Interviewer: The antibody Fv covers a mostly helical patch on a bacterial mycobilin-producing heme oxygenase, with a loop and a strand alongside. Numbering is sequential along each chain.

The target: MIVVHTRLPIKEEFQEQFLKHLQKRSHDELSAMEGFEGISILKPLTVPHMLPNNTFVIETKWKDLESFLGYTRSEAFKKSHENLPPQEWFAGAASVEVFEA

The starting Fv: VH: DVQLQESGPSLVKPSQTLSLTCSVTGDSVTRGTWSWIRKFPGNRLEYMGFVNDFGLKYYNPSLKSRISITRDTSKNQYYLDLNSVTTEDTATYYCANNFLDYWGQGTLVTVSA VL: DIVLTQSPATLSVTPGNSVSLSCRASQSVKKDLHWYQQKSHESPRLLIKYASELESGIPSRFSGSGSGTDFTLSINSVETEDFGMYFCQQAKYLPDTFGGGTKLEIK

Modelled complex:
Amino acid sequence: MIVVHTRLPIKEEFQEQFLKHLQKRSHDELSAMEGFEGISILKPLTVPHMLPNNTFVIETKWKDLESFLGYTRSEAFKKSHENLPPQEWFAGAASVEVFEA
Amino acid sequence: DVQLQESGPSLVKPSQTLSLTCSVTGDSVTRGTWSWIRKFPGNRLEYMGFVNDFGLKYYNPSLKSRISITRDTSKNQYYLDLNSVTTEDTATYYCANNFLDYWGQGTLVTVSA
Amino acid sequence: DIVLTQSPATLSVTPGNSVSLSCRASQSVKKDLHWYQQKSHESPRLLIKYASELESGIPSRFSGSGSGTDFTLSINSVETEDFGMYFCQQAKYLPDTFGGGTKLEIK
Repeated sequence: MIVVHTRLPIKEEFQEQFLKHLQKRSHDELSAMEGFEGISILKPLTVPHMLPNNTFVIETKWKDLESFLGYTRSEAFKKSHENLPPQEWFAGAASVEVFEA
Repeated sequence: DVQLQESGPSLVKPSQTLSLTCSVTGDSVTRGTWSWIRKFPGNRLEYMGFVNDFGLKYYNPSLKSRISITRDTSKNQYYLDLNSVTTEDTATYYCANNFLDYWGQGTLVTVSA
Repeated sequence: DIVLTQSPATLSVTPGNSVSLSCRASQSVKKDLHWYQQKSHESPRLLIKYASELESGIPSRFSGSGSGTDFTLSINSVETEDFGMYFCQQAKYLPDTFGGGTKLEIK
């Protein structure tokens, strides 16, 4: 199983709006992708005595790496990336990490 | 509109590395997926692989570990390296975008002693 | 790998007549099947995407149909500019694969 983390650093003043943006998105096209196994949204939490955390993580789970790579070429992927929030909401560059589980 | 242009040598000797450049205009190689395809004599097309906007790569298993696809975002270019070539690698090489609706002009590479 | 079998290998036609080209997949690719034209010394040109969607700028005499494993490209009233090679391509499973092509030539 492949786990993909899309890391999205969001400025504090926009985090509530961003969360609502993520919660309103349909995942129907993603759920229909070959090898898709699940999605979770992880909201940053600032814990006392730890470094501040401003990064949302969209976690997706896939049968194998080829399933995820196939998704990145799909119309579903293109469509989901056409409705990005304003650039000014971001506190840094988005990044992607891929894990084996 | 997007335009792609292949460049590189037209003749490569067996056992050498074939290195090609795709220059992209009208879009950024940092966005989307960028592919290499080749056409053998006799009209057989083979999808070789891609690099995507995350820097993740896919290579056709038929090429084993001989293939490498990389990009240089400052030059808006991406590259094909095919190691240990044989005469069987003689083909016209194309670069193309994700949905294969924009193709380069193609460059014929001959592998000969 | 998904094998795409195109038939016929060569199709001779008089301009003005209509033709159909076949592509069969070794397993279902649903609608993720695309058609290209390639003339001598040119790059492939996308004609039809997702089995039946006509690409922008392609003449309406071209049409596509099918789903799963059996697909057809139709050309109504063939024009002299239509002669050349036609390829199908599936993109549902990596690696993408192409058919062996159908050559459309003047009778």

What does that surface offer?

Designer: The target presents hydrophobic F68, L69, F77 and V96 beside charged E34, E66, R73, E75 and K78. All structures and binding outcomes here come from computation, not measurement.

Interviewer: The first variant is heavy-chain G32N+F54Y. G32 has no steady contact, while F54 lies against target F68, T72, F77 and V96.

Designer: Computed binding goes up, making this the running best. Y54 keeps those neighbors and N32 makes no steady contact. Elsewhere, heavy-chain N52 settles against target T72, and light-chain K92 gains a salt bridge to target E34. These may help, but neither substitution can be credited alone.

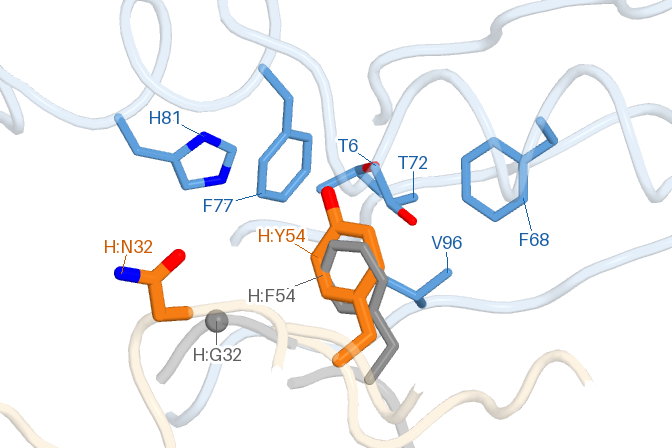
Heavy-chain G32N+F54Y near target F68, T72, F77 and V96, with old side chains gray, new ones orange and target residues blue. Dashes in these pictures mark polar contacts in a single prediction; a bond that most other predictions lack is treated as absent in the text.

Interviewer: What about heavy-chain Y58K+F99K with light-chain A91D+D96Y? Y58 touches target E66 and L69, and F99 target S74, E75 and K78. A91's backbone hydrogen-bonds to target R73, which also forms a salt bridge with D96.

Designer: It is predicted to bind far worse, with no reliable placement. Removing the arginine's charge partner is one plausible cause.

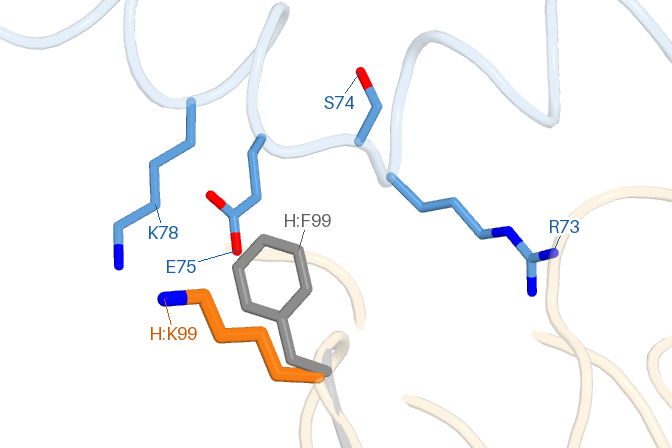
Heavy-chain F99K, overlaid on the earlier pose, beside target S74, E75 and K78.

Interviewer: And heavy-chain D53S+L56G with light-chain Y50R+K92H? In order, the old residues meet target F77, F68, E75 and E34.

Designer: Predicted binding is greatly reduced, and the pose is uncertain. Losing leucine's hydrophobic surface and lysine's dependable charge could both matter.

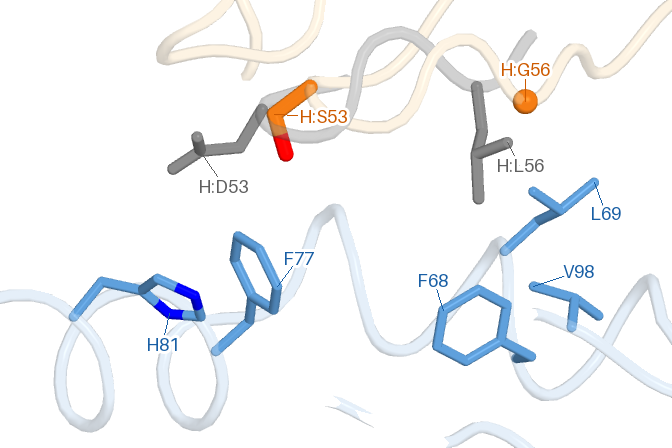
Heavy-chain D53S+L56G near target F68, L69 and F77.

Interviewer: Take heavy-chain F99I with light-chain A91K. F99 rests along target S74, E75 and K78, and A91's backbone binds target R73.

Designer: This scores far below the running best, without a trustworthy pose. A long, positive lysine may crowd and repel the arginine, though the isoleucine could contribute.

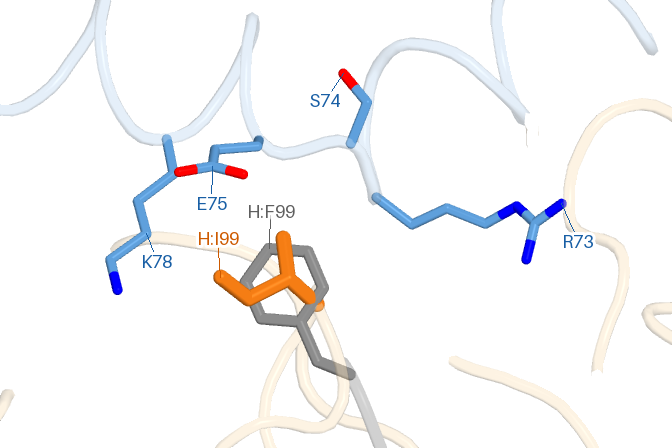
Heavy-chain F99I beside target R73, S74, E75 and K78.

Interviewer: How does heavy-chain Y54L with light-chain K92R+Y93G fare? Y54 covers the patch around target F68, while K92 and Y93 both contact target E34.

Designer: Predicted binding is essentially unchanged, so the running best stays. L54 retains only target V96, and G93 has no steady partner. R92 lies against target E34, forms the salt bridge and hydrogen-bonds to the backbone of target A32. Gains and losses may cancel.

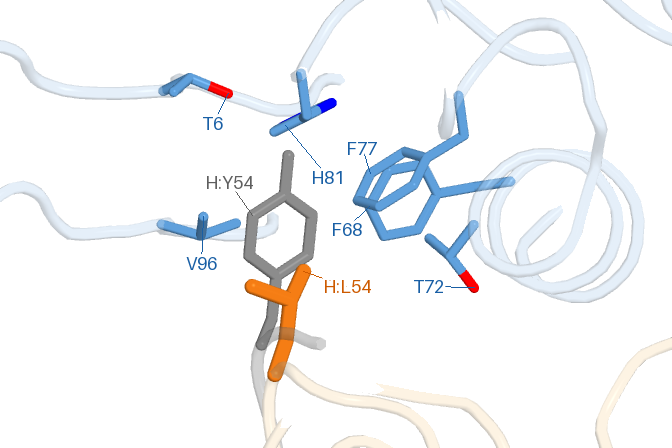
Heavy-chain Y54L among target F68, T72, F77 and V96.

Interviewer: What of heavy-chain Y54P+Y58F? Y54 sits on that same patch, and Y58 on target E66 and L69.

Designer: Computed binding goes down sharply, and no convincing pose emerges. Proline may distort the CDR-H2 loop, while phenylalanine removes a hydroxyl near a glutamate.

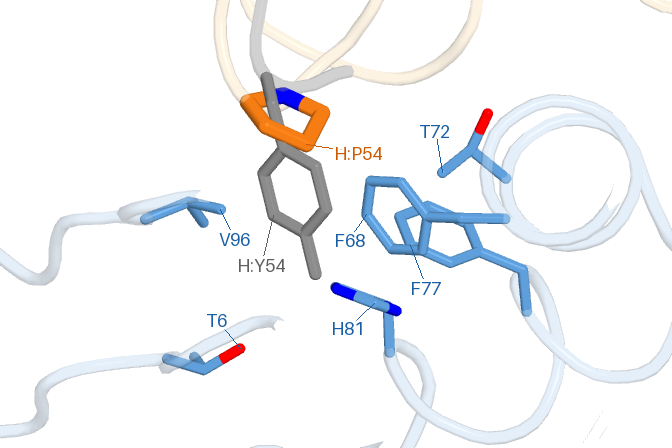
Heavy-chain Y54P near target F68, F77 and V96.

Interviewer: Consider heavy-chain D53S+F99S. D53 leans on target F77, and F99 on target S74, E75 and K78.

Designer: It scores about level with the running best and isn't kept. S53 only grazes target F77, and S99 makes no steady contact. The ring seems dispensable, perhaps because that polar stretch offers little hydrophobic surface to bury.

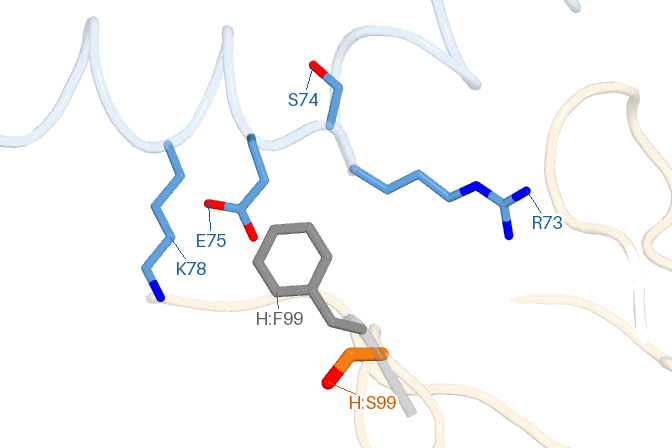
Heavy-chain F99S beside target S74, E75 and K78.

Interviewer: And heavy-chain Y54S+N98F? Y54 covers the hydrophobic patch, while N98 touches target R73 and hydrogen-bonds to its backbone.

Designer: The pair is computed to be strongly unfavorable, with no dependable pose. Serine probably leaves the patch bare, and phenylalanine may be too bulky beside the arginine.

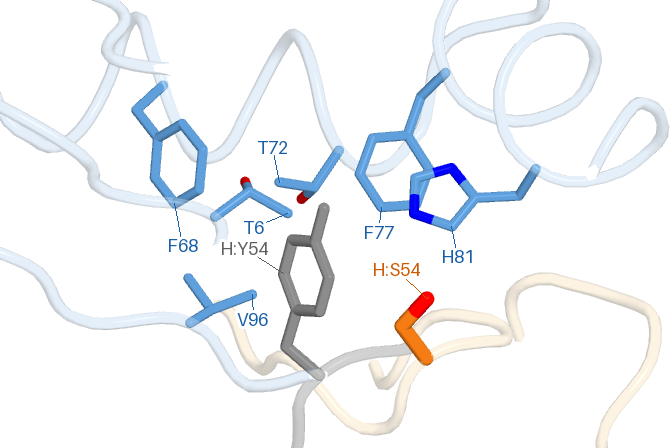
Heavy-chain Y54S near target F68, T72, F77 and V96.

Interviewer: What happens with heavy-chain T30A and light-chain A91S? T30 has no steady partner, and A91 has its backbone bond to target R73.

Designer: Predicted binding is improved, and both substitutions carry forward. S91 keeps the bond, A30 has no steady partner either, and heavy-chain L56 loses target F68. The contacts don't explain the gain.

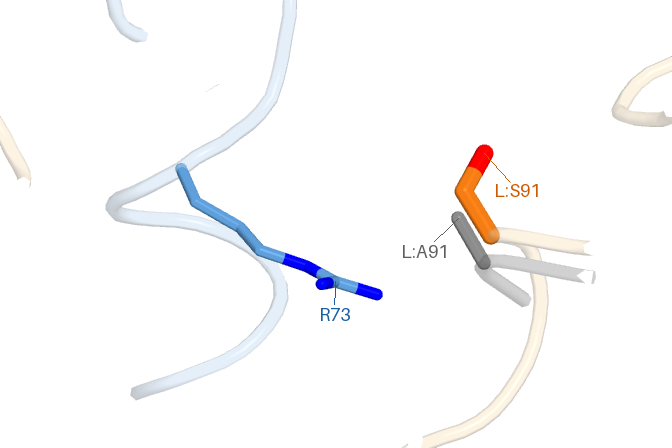
Light-chain A91S beside target R73.

Interviewer: Then heavy-chain D53S+K57T+N98S? D53 contacts target F77, K57 brushes target L69, and N98 lies against target R73, hydrogen-bonding to its backbone.

Designer: This is predicted to bind better and becomes the running best. Each new residue only skims its old partner, and N98's bond is gone, but heavy-chain T33 gains a hydrogen bond to the backbone of target T72. Smaller side chains may let the loops seat differently.

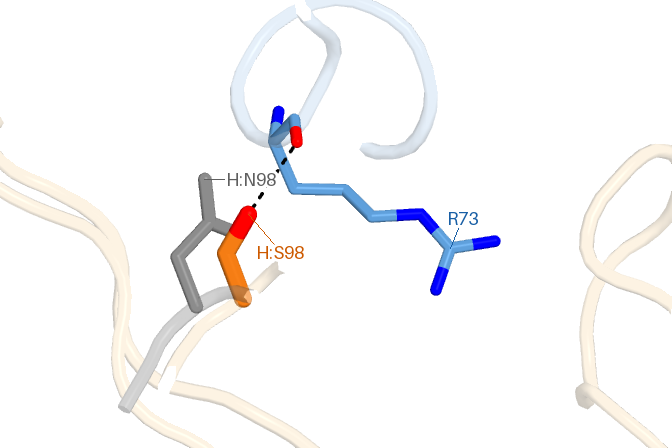
Heavy-chain N98S beside target R73.

Interviewer: How about heavy-chain F50A+Y54F+T57N+F99Y? F50 presses on target L69 and R73, Y54 covers its patch, T57 grazes target L69, and F99 lines target S74, E75 and K78.

Designer: Predicted binding is heavily reduced, leaving the placement unclear. The starting design already has F54, so I suspect the gap left by F50A more, though nothing isolates it.

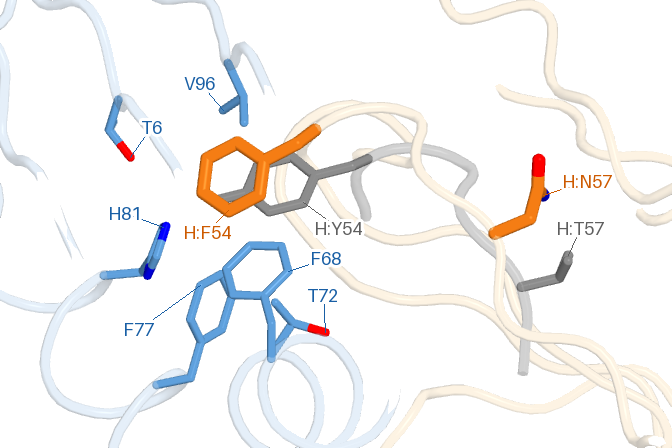
Heavy-chain Y54F+T57N, with target F68, T72, F77 and V96.

Interviewer: And light-chain E53T+K92R? E53 has no steady contact, and K92 now only brushes target E34.

Designer: Computed binding holds about steady, and neither substitution is kept. T53 stays out of contact, while R92 hydrogen-bonds to the backbone of target A32. That bond alone appears insufficient for a gain.

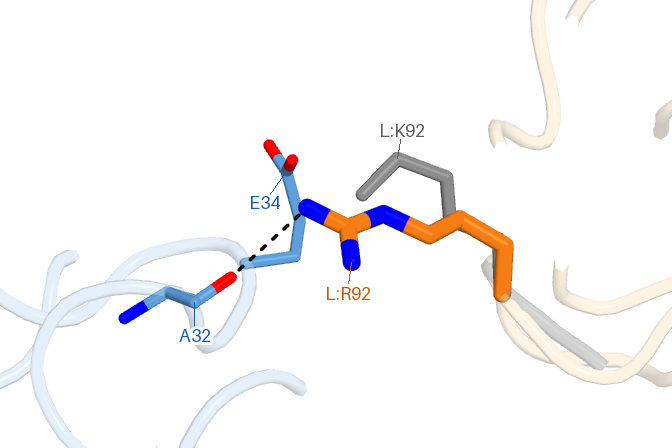
Light-chain K92R near target A32 and E34.

Interviewer: What about heavy-chain N32Y+T57W+Y58F? N32 lightly touches target K78, T57 skims target L69, and Y58 rests on target E66.

Designer: It scores far below the running best. Y32 lies against target K78, W57 still skims target L69, and F58 shifts onto that leucine. Heavy-chain L56 trades target L69 for F68. Light-chain K30 gains a salt bridge to target E34, and light-chain L94 a backbone bond to target E66. However, light-chain S91 loses its bond to target R73, and light-chain Y93 leaves target E34. The added bulk may push the Fv into a poorer fit.

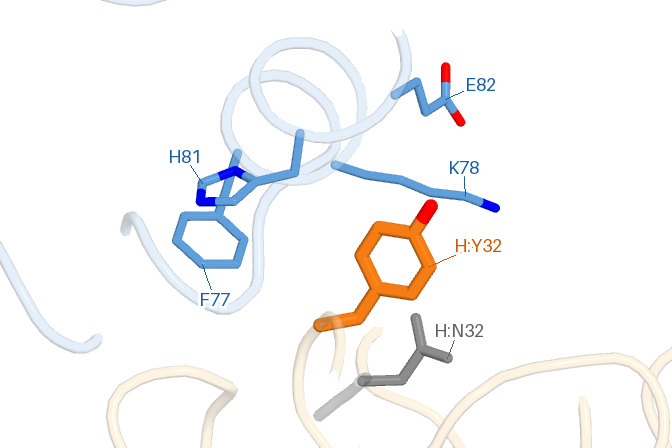
Heavy-chain N32Y near target F77, K78 and H81.

Interviewer: Take heavy-chain R31K+T33A+F99G with light-chain K92R. R31 has no steady partner, while T33 touches target R73 and hydrogen-bonds to target T72's backbone. F99 lines target S74, E75 and K78, and K92 brushes target E34.

Designer: Computed binding goes up, giving a new running best. K31 and G99 have no steady contacts, and A33 keeps only target R73. R92 bonds to the backbone of target A32 and also lies against target E34, forming a salt bridge. Earlier variants with R92 show no gain, so the smaller heavy-chain residues may help it settle.

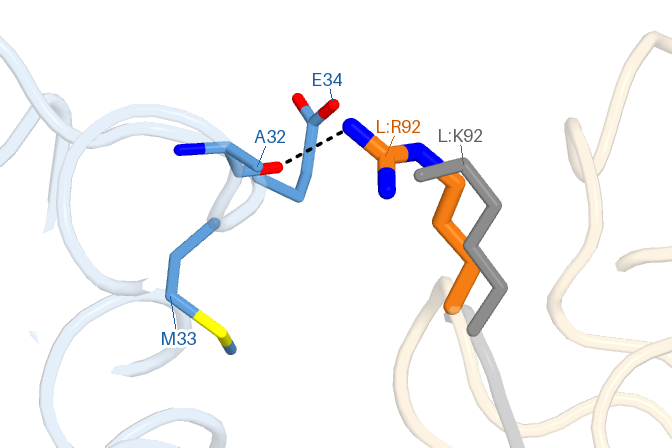
Light-chain K92R beside target A32, M33 and E34.

Interviewer: And heavy-chain Y54K with light-chain L94K+D96L? Y54 covers the hydrophobic patch, L94 touches target E66, and D96 pairs with target R73.

Designer: These are computed to be very unfavorable, with no credible pose. Putting charge on a hydrophobic patch and removing the salt bridge are both likely costs.

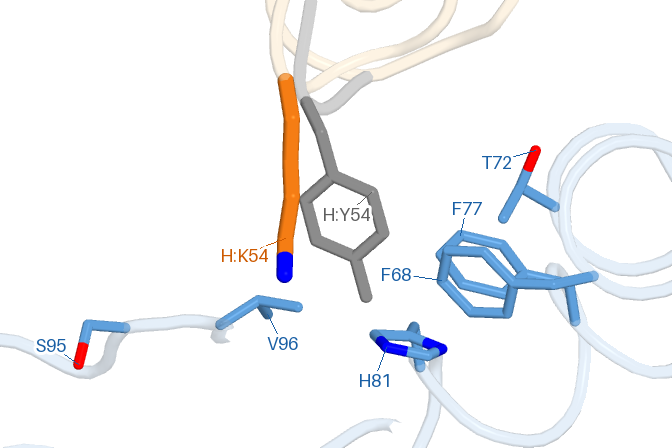
Heavy-chain Y54K, overlaid on the earlier pose, near target F68, F77 and V96.

Interviewer: What about heavy-chain F50L with light-chain L94K? F50 meets target L69 and R73, and L94 meets target E66.

Designer: This variant is predicted to bind much worse, and its placement is unresolved. Leucine may not replace a flat ring against arginine, and the lysine could lie too near target R73 despite the neighboring glutamate.

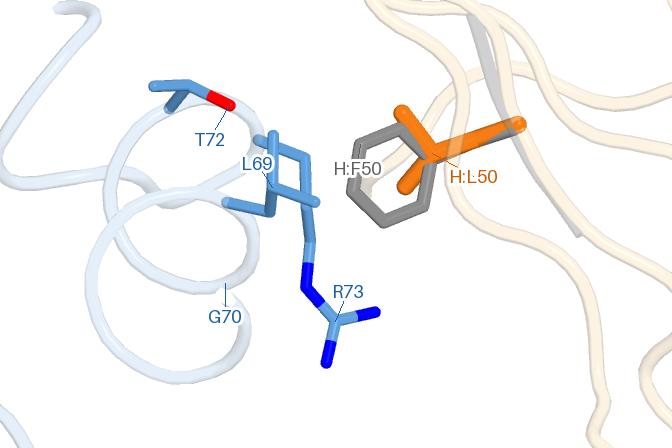
Heavy-chain F50L, overlaid on the earlier pose, beside target L69 and R73.

Interviewer: Which design is best overall?

Designer: The one carrying heavy-chain T30A+R31K+G32N+T33A+D53S+F54Y+K57T+N98S+F99G and light-chain A91S+K92R. It is predicted to bind far better than the start, with a confidently modelled interface.

Its sequence is: VH: DVQLQESGPSLVKPSQTLSLTCSVTGDSVAKNAWSWIRKFPGNRLEYMGFVNSYGLTYYNPSLKSRISITRDTSKNQYYLDLNSVTTEDTATYYCANSGLDYWGQGTLVTVSA VL: DIVLTQSPATLSVTPGNSVSLSCRASQSVKKDLHWYQQKSHESPRLLIKYASELESGIPSRFSGSGSGTDFTLSINSVETEDFGMYFCQQSRYLPDTFGGGTKLEIK

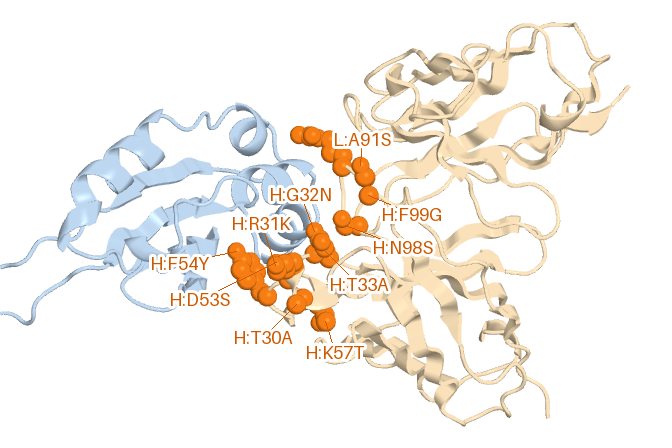
The whole final complex, target pale blue and binder pale orange, with side chains that differ from the start as orange spheres.

Interviewer: What does this target want from a binder?

Designer: The predictions favor surrounding target R73 with an acid at light-chain 96, an aromatic ring at heavy-chain 50, and small residues at heavy-chain 33 and 98 and at light-chain 91, whose backbone supplies a hydrogen bond.

They favor tyrosine at heavy-chain 54 over target F68, T72, F77 and V96, though leucine is tolerated in one combination. Heavy-chain N52 hydrogen-bonds to target T72, heavy-chain L56 covers target L69, and heavy-chain Y58 and light-chain L94 meet target E66. At the target's loop, light-chain R92 reaches A32 and E34, with light-chain Y93 alongside. Heavy-chain 99 can be tiny.

The predictions disfavor charge at light-chain 91, lysine at light-chain 94, and proline, serine or lysine at heavy-chain 54. These warnings all come from combined substitutions, as does the case against added bulk at heavy-chain 32 and 57 and against replacing heavy-chain F50 or light-chain D96.